# Variants of an antibody Fv against an archaeal P-II protein

The target was nitrogen regulatory protein P-II from Archaea, a member of a family of small signalling proteins that regulate nitrogen metabolism. The site lay along a helix bearing both acidic and nonpolar side chains, bordered by a loop and by nearby strand residues.

Target sequence: MQEVIAIIRVNKMQSTKEALSEKGFYAMSAARALGRGKQRGLQYELKPEAPESLGYEGSGYMKYVPKRVLWITVRDDQLEAVVETIINANQTRKIGDGKIFVCPVENAIRVRTGEEGDAAII

Starting Fv: VH: QVQLQQSGPRLVRPSQTLSLTCAISGDSESLPVLTWSWIRQSPSRGLEWLGRTFAFGPPRNDYAVSVKSRITVNPDTSRNQFTLQLNSVTPEDTALYYCARYRILFKYFDIWGQGTLVTVSS VL: QSALTQPASVSGSPGQSITISCTGTSSDVRLENYVSWYQQHPDKAPKVLLYEATKRASGVSSRFSGSKSGNTASLTISGLQAEDQADYHCSSLLNEYTFVFGGGTKLTVL

All structures and binding outcomes here were computed, and none was measured. Residues are numbered sequentially along each chain, without an antibody numbering scheme.

The starting Fv met the target helix through VH. In CDR-H1, VH L31 lay against target E84, VH P32 against target I87, and VH V33 against target E80 and V83. In CDR-H3, VH R103 formed a salt bridge with target E80, VH L105 covered target L79, E80 and V83, and VH F106 rested on target L79 and E80. Each mutant was built from and compared with the working design, the best sequence up to that point.

## VH V33→T and R103→Y

Combining VH V33→T with R103→Y reduced predicted binding. Both original residues had met target E80, the valine by packing and the arginine through a salt bridge, and the valine had also touched target V83. The mutant could not be placed reliably on the target. Threonine adds polarity at a packing position and tyrosine lacks a positive charge, so either replacement could have been responsible. The starting Fv remained the working design.

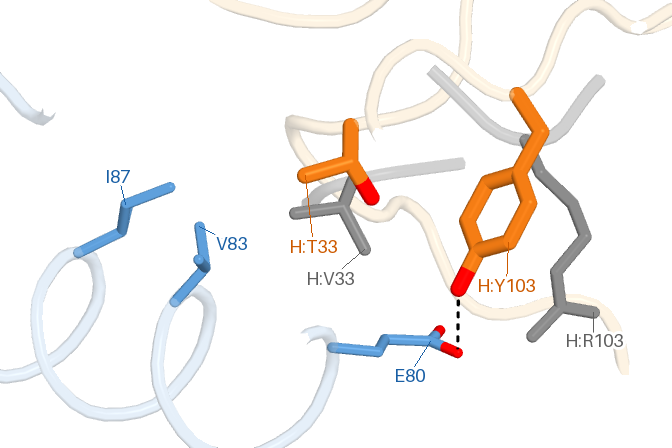
VH V33→T and R103→Y near target E80, V83 and I87, with old side chains in gray, new ones in orange and target residues in blue. Only one of the repeated predictions is pictured each time, with dashes for its possible hydrogen bonds; the text goes by what most predictions agree on, which may be fewer bonds.

## VH L31→P, F56→G and G57→S

Predicted binding was reduced by VH L31→P, F56→G and G57→S together. The leucine had leaned on target E84, while VH F56 and G57, in CDR-H2, had only grazed R93 in the target loop. No dependable model of the new contacts emerged. Adding a proline and changing where glycine sits could have reshaped either CDR, but the effects could not be separated. None was kept.

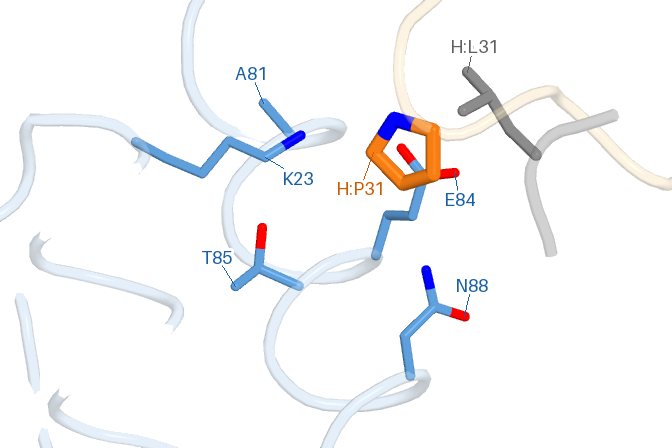
VH L31→P laid onto the earlier design's pose, with target K23, A81, E84, T85 and N88.

## VH P32→L and F106→I

The mutant carrying VH P32→L and F106→I showed reduced predicted binding and was set aside. The proline had sat against target I87 and the phenylalanine against target L79 and E80, but where their replacements lay was uncertain. Both new residues were nonpolar, which suggested that hydrophobicity was not enough and that shape or backbone rigidity mattered at one or both positions.

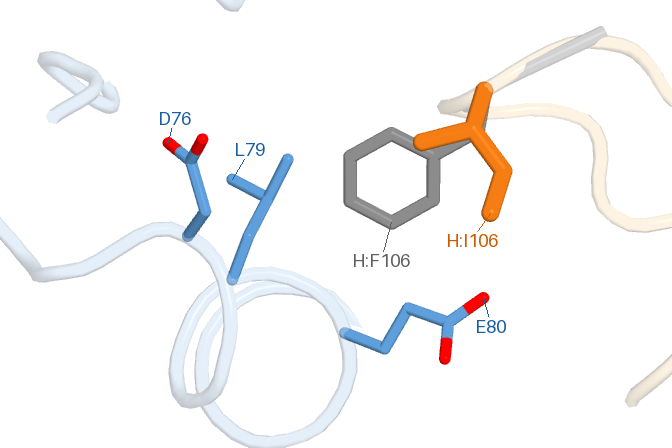
VH F106→I superimposed on the earlier design's pose, beside target D76, L79 and E80.

## VH L31→W

The single replacement VH L31→W improved predicted binding. Leucine had packed against target E84, whereas the larger tryptophan only brushed it, so the contacts did not explain the gain. They did suggest that close packing between this position and target E84 was dispensable. This mutant became the working design.

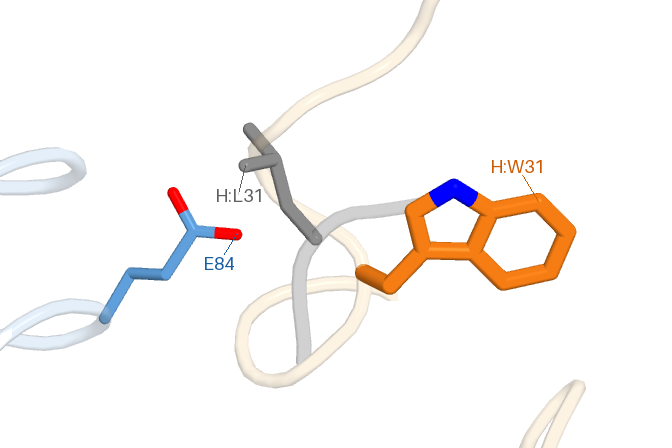
VH L31→W beside target E84.

## VH P58→N

With VH P58→N, predicted binding was greatly reduced. The CDR-H2 proline had made only glancing contact with target R93, and the mutant had no trustworthy bound arrangement. So light a contact hardly accounted for so large a loss. Proline restricts the backbone, and it may have held the loop in a useful shape in this particular sequence. The working design kept VH P58.

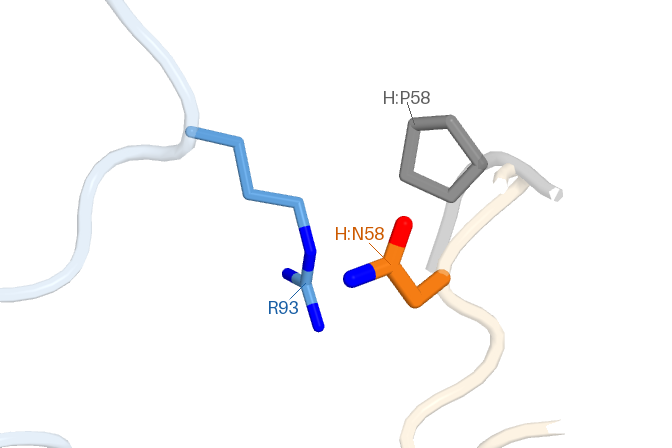
VH P58→N beside target R93.

## VH F56→G and P58→N

Pairing VH F56→G with P58→N sharply reduced predicted binding. The phenylalanine had skimmed target Q91 and R93, and the proline had skimmed R93. The mutant's position on the target was unresolved. Because the asparagine alone had already caused a large loss, the result showed only that glycine did not rescue it in this background. The pair was dropped.

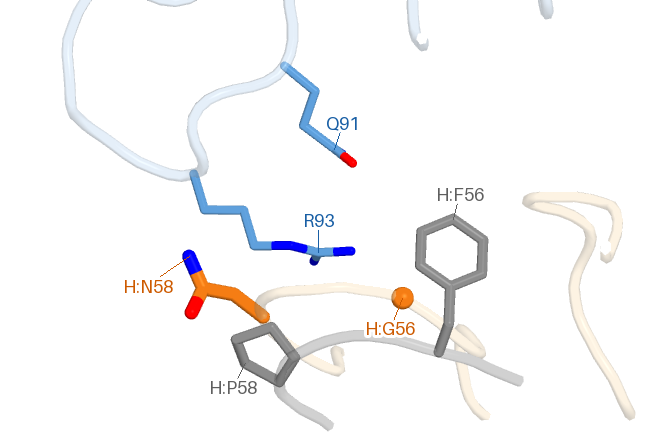
VH F56→G and P58→N laid onto the earlier design's pose, with target Q91 and R93.

## VH F56→G

On its own, VH F56→G left predicted binding greatly reduced. Glycine removed the ring that had lightly touched target Q91 and R93, and no reliable complex was obtained. As at VH position 58, the loss was out of proportion to the contacts, so added flexibility in CDR-H2 was a possible cause in this background. The working design stayed as it was.

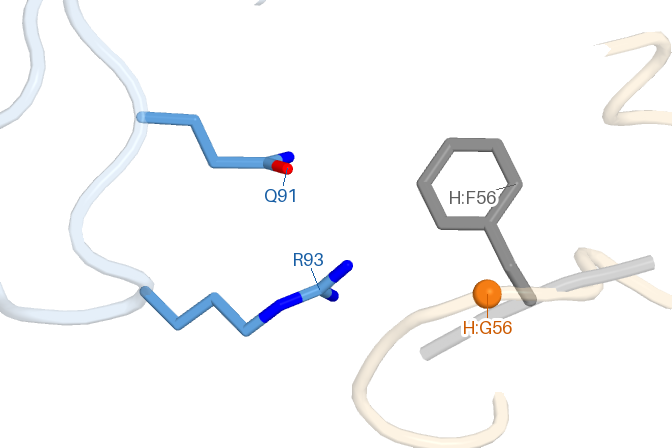
VH F56→G overlaid on the earlier design's pose, near target Q91 and R93.

## VH L105→Y and F106→V

Predicted binding was strongly reduced when VH L105→Y was combined with F106→V. These CDR-H3 neighbours had together covered target L79 and E80, with the leucine also reaching target V83. Their replacements could not be located with confidence. A larger, hydroxyl-bearing ring next to a short, branched side chain may have fitted this patch poorly, although neither change was tested alone. Both were discarded.

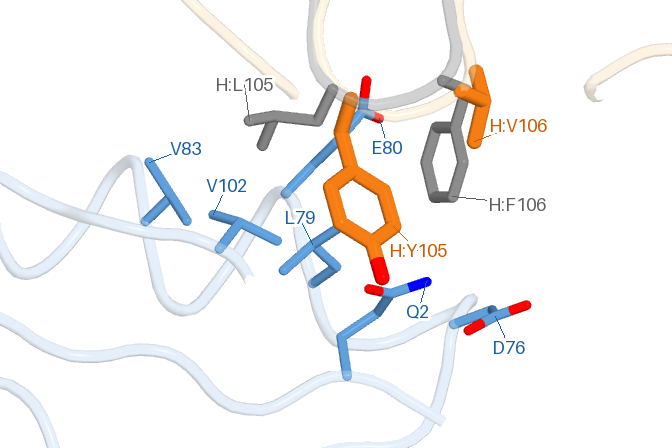
VH L105→Y and F106→V laid onto the earlier design's pose, with target Q2, D76, L79, E80, V83 and V102.

## VH P58→M and F106→I

VH P58→M together with F106→I gave much reduced predicted binding. The proline had been at the fringe of target R93 and the phenylalanine had lain on target L79 and E80, but the mutant yielded no convincing placement. The isoleucine had now appeared in two unfavorable mutants, consistent with a preference for the aromatic ring. Each had also lost a proline, however, so the cause stayed open. Neither replacement was carried forward.

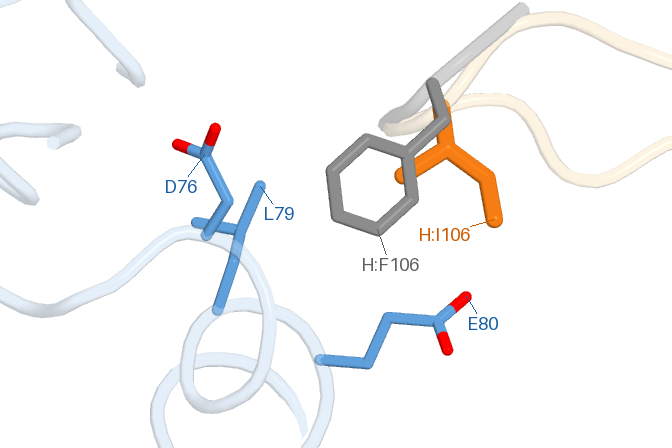
VH F106→I near target D76, L79 and E80.

## VH P32→Y, P58→N and Y108→P

For VH P32→Y, P58→N and Y108→P combined, predicted binding was greatly reduced. In the working design, VH P32 had rested on target E84 and I87, VH P58 had grazed target R93, and VH Y108 in CDR-H3 had made no consistent target contact. The new contacts could not be assigned. The asparagine might have sufficed for the loss, so little could be inferred about the other two replacements. The working design still differed from the start only by VH L31→W.

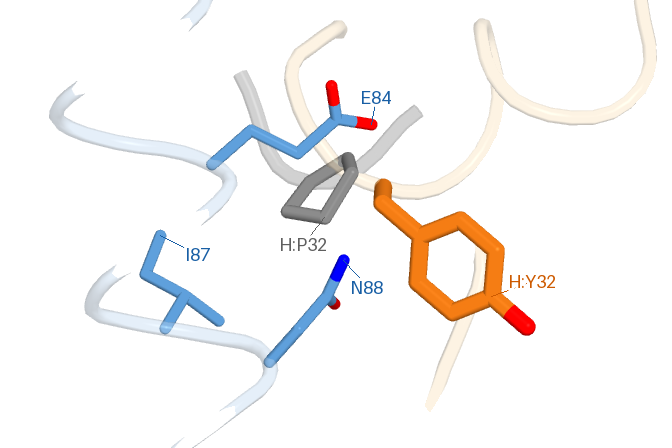
VH P32→Y superimposed on the earlier design's pose, with target E84, I87 and N88.

## VH E29→I, W31→R and P58→N

Predicted binding was improved by the combination of VH E29→I, W31→R and P58→N. Where tryptophan had only brushed target E84, arginine packed against it and formed a salt bridge. VH E29 had also grazed that glutamate, while isoleucine made no persistent target contact. Removing a negative charge and adding a positive one near an acidic residue was a plausible source of the gain, though neither change was isolated.

VH N58 touched target R93 as lightly as proline had, so a replacement that was costly alone was tolerated in this company. Elsewhere, VH V33 traded its packing on target V83 for E84, and VH F56 settled against target I87 and Q91. All three replacements entered the working design.

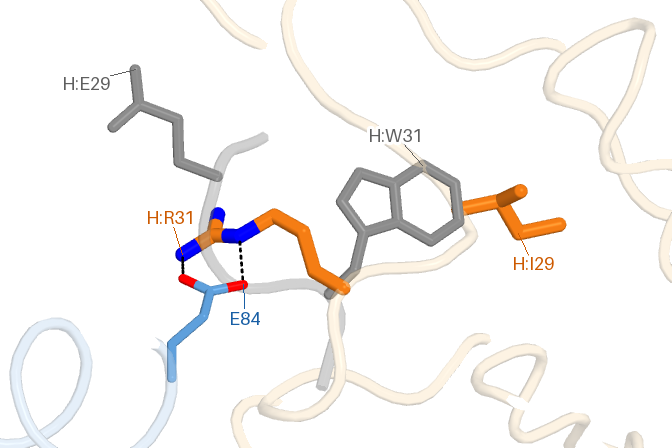
VH W31→R and E29→I with target E84.

## VH P32→A and L105→V

Introducing VH P32→A and L105→V reduced predicted binding. Alanine kept the proline's contact with target I87 but lost the one with E84. Valine reached the same target residues as leucine, namely L79, E80 and V83, and VH R31 gained a salt bridge to target E80. The smaller side chains may have filled the interface less well, with the added charge pair failing to compensate. The mutant was not retained.

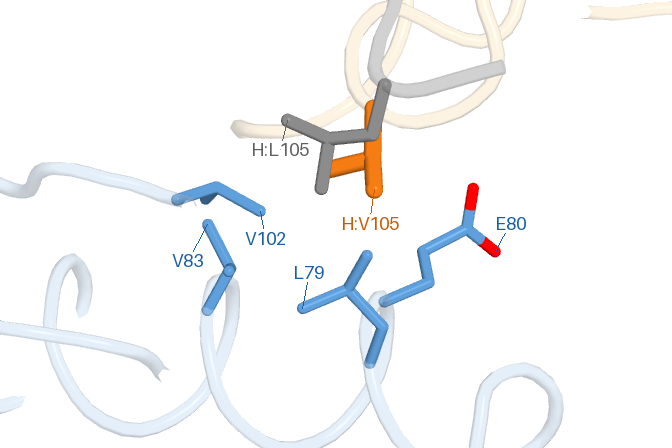
VH L105→V among target L79, E80, V83 and V102.

## VH L105→F

After VH L105→F, predicted binding was essentially unchanged. Phenylalanine preserved the packing on target L79 and V83, gave up E80 and reached V102 on a target strand. VH V33 also regained contact with target V83. The patch appeared to have room for a larger nonpolar side chain without rewarding it, and the working design kept leucine.

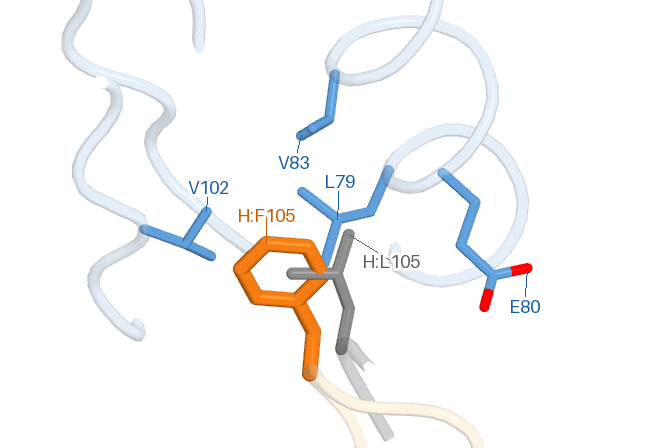
VH L105→F among target L79, E80, V83 and V102.

## VH P32→H and F56→G

Together, VH P32→H and F56→G improved predicted binding. Histidine maintained the proline's packing on target E84 and I87, extended it to N88, and added a backbone hydrogen bond to E84. Glycine gave up the phenylalanine's packing on target I87 and Q91 but made a backbone hydrogen bond to Q91. In addition, VH V33 gained packing on target V83 and a backbone hydrogen bond to E84, while VH N58 hydrogen-bonded to the backbone of target R93.

VH F56→G had been very unfavorable in an earlier background. Here, removing the ring may have made room for histidine and let both loops approach the target, although the credit could not be divided. Both replacements were kept.

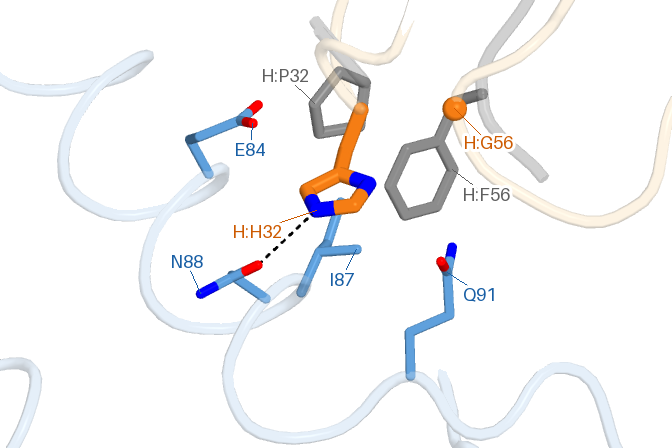
VH P32→H and F56→G with target E84, I87, N88 and Q91.

## The final design and its interface

The best design overall carried VH E29→I, L31→R, P32→H, F56→G and P58→N, with VL unaltered. Its predicted binding was greatly improved over the start, and its interface was modelled with confidence.

Final Fv: VH: QVQLQQSGPRLVRPSQTLSLTCAISGDSISRHVLTWSWIRQSPSRGLEWLGRTFAGGNPRNDYAVSVKSRITVNPDTSRNQFTLQLNSVTPEDTALYYCARYRILFKYFDIWGQGTLVTVSS VL: QSALTQPASVSGSPGQSITISCTGTSSDVRLENYVSWYQQHPDKAPKVLLYEATKRASGVSSRFSGSKSGNTASLTISGLQAEDQADYHCSSLLNEYTFVFGGGTKLTVL

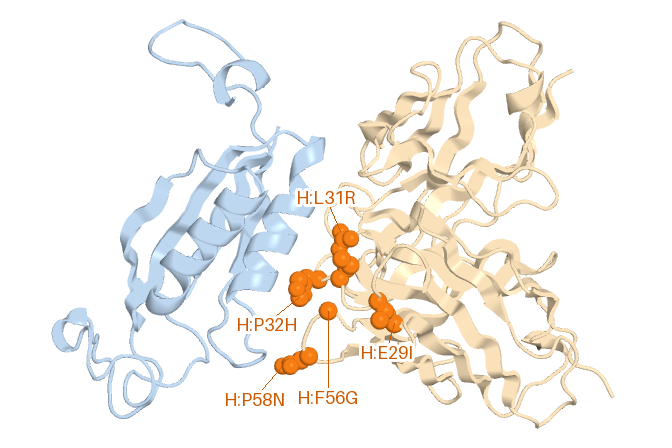
The whole final complex, with the target in pale blue, the binder in pale orange and side chains that differ from the start as orange spheres.

On the target helix, the predictions favored nonpolar packing combined with a positive charge. VH V33, L105 and F106 covered the patch formed by target L79, E80 and V83, while VH R103 paired with E80. Leucine and phenylalanine served about equally at VH position 105. Further along the helix, the best design placed VH H32 across target E84, I87 and N88. A neutral residue at VH position 29 and arginine at 31 accompanied a gain near target E84, although that arginine was not among the main contacts of the final model.

At the target loop, the favored design used small or polar residues and hydrogen bonds involving backbone, with VH G56 meeting target Q91 and VH G57 and N58 meeting target R93. The predictions disfavored mutants that shrank the CDR-H3 hydrophobic residues or that removed the VH R103 charge while making position 33 polar. They also disfavored VH G56 and N58 when introduced without the accompanying CDR-H1 replacements, which argued for designing those two loops together.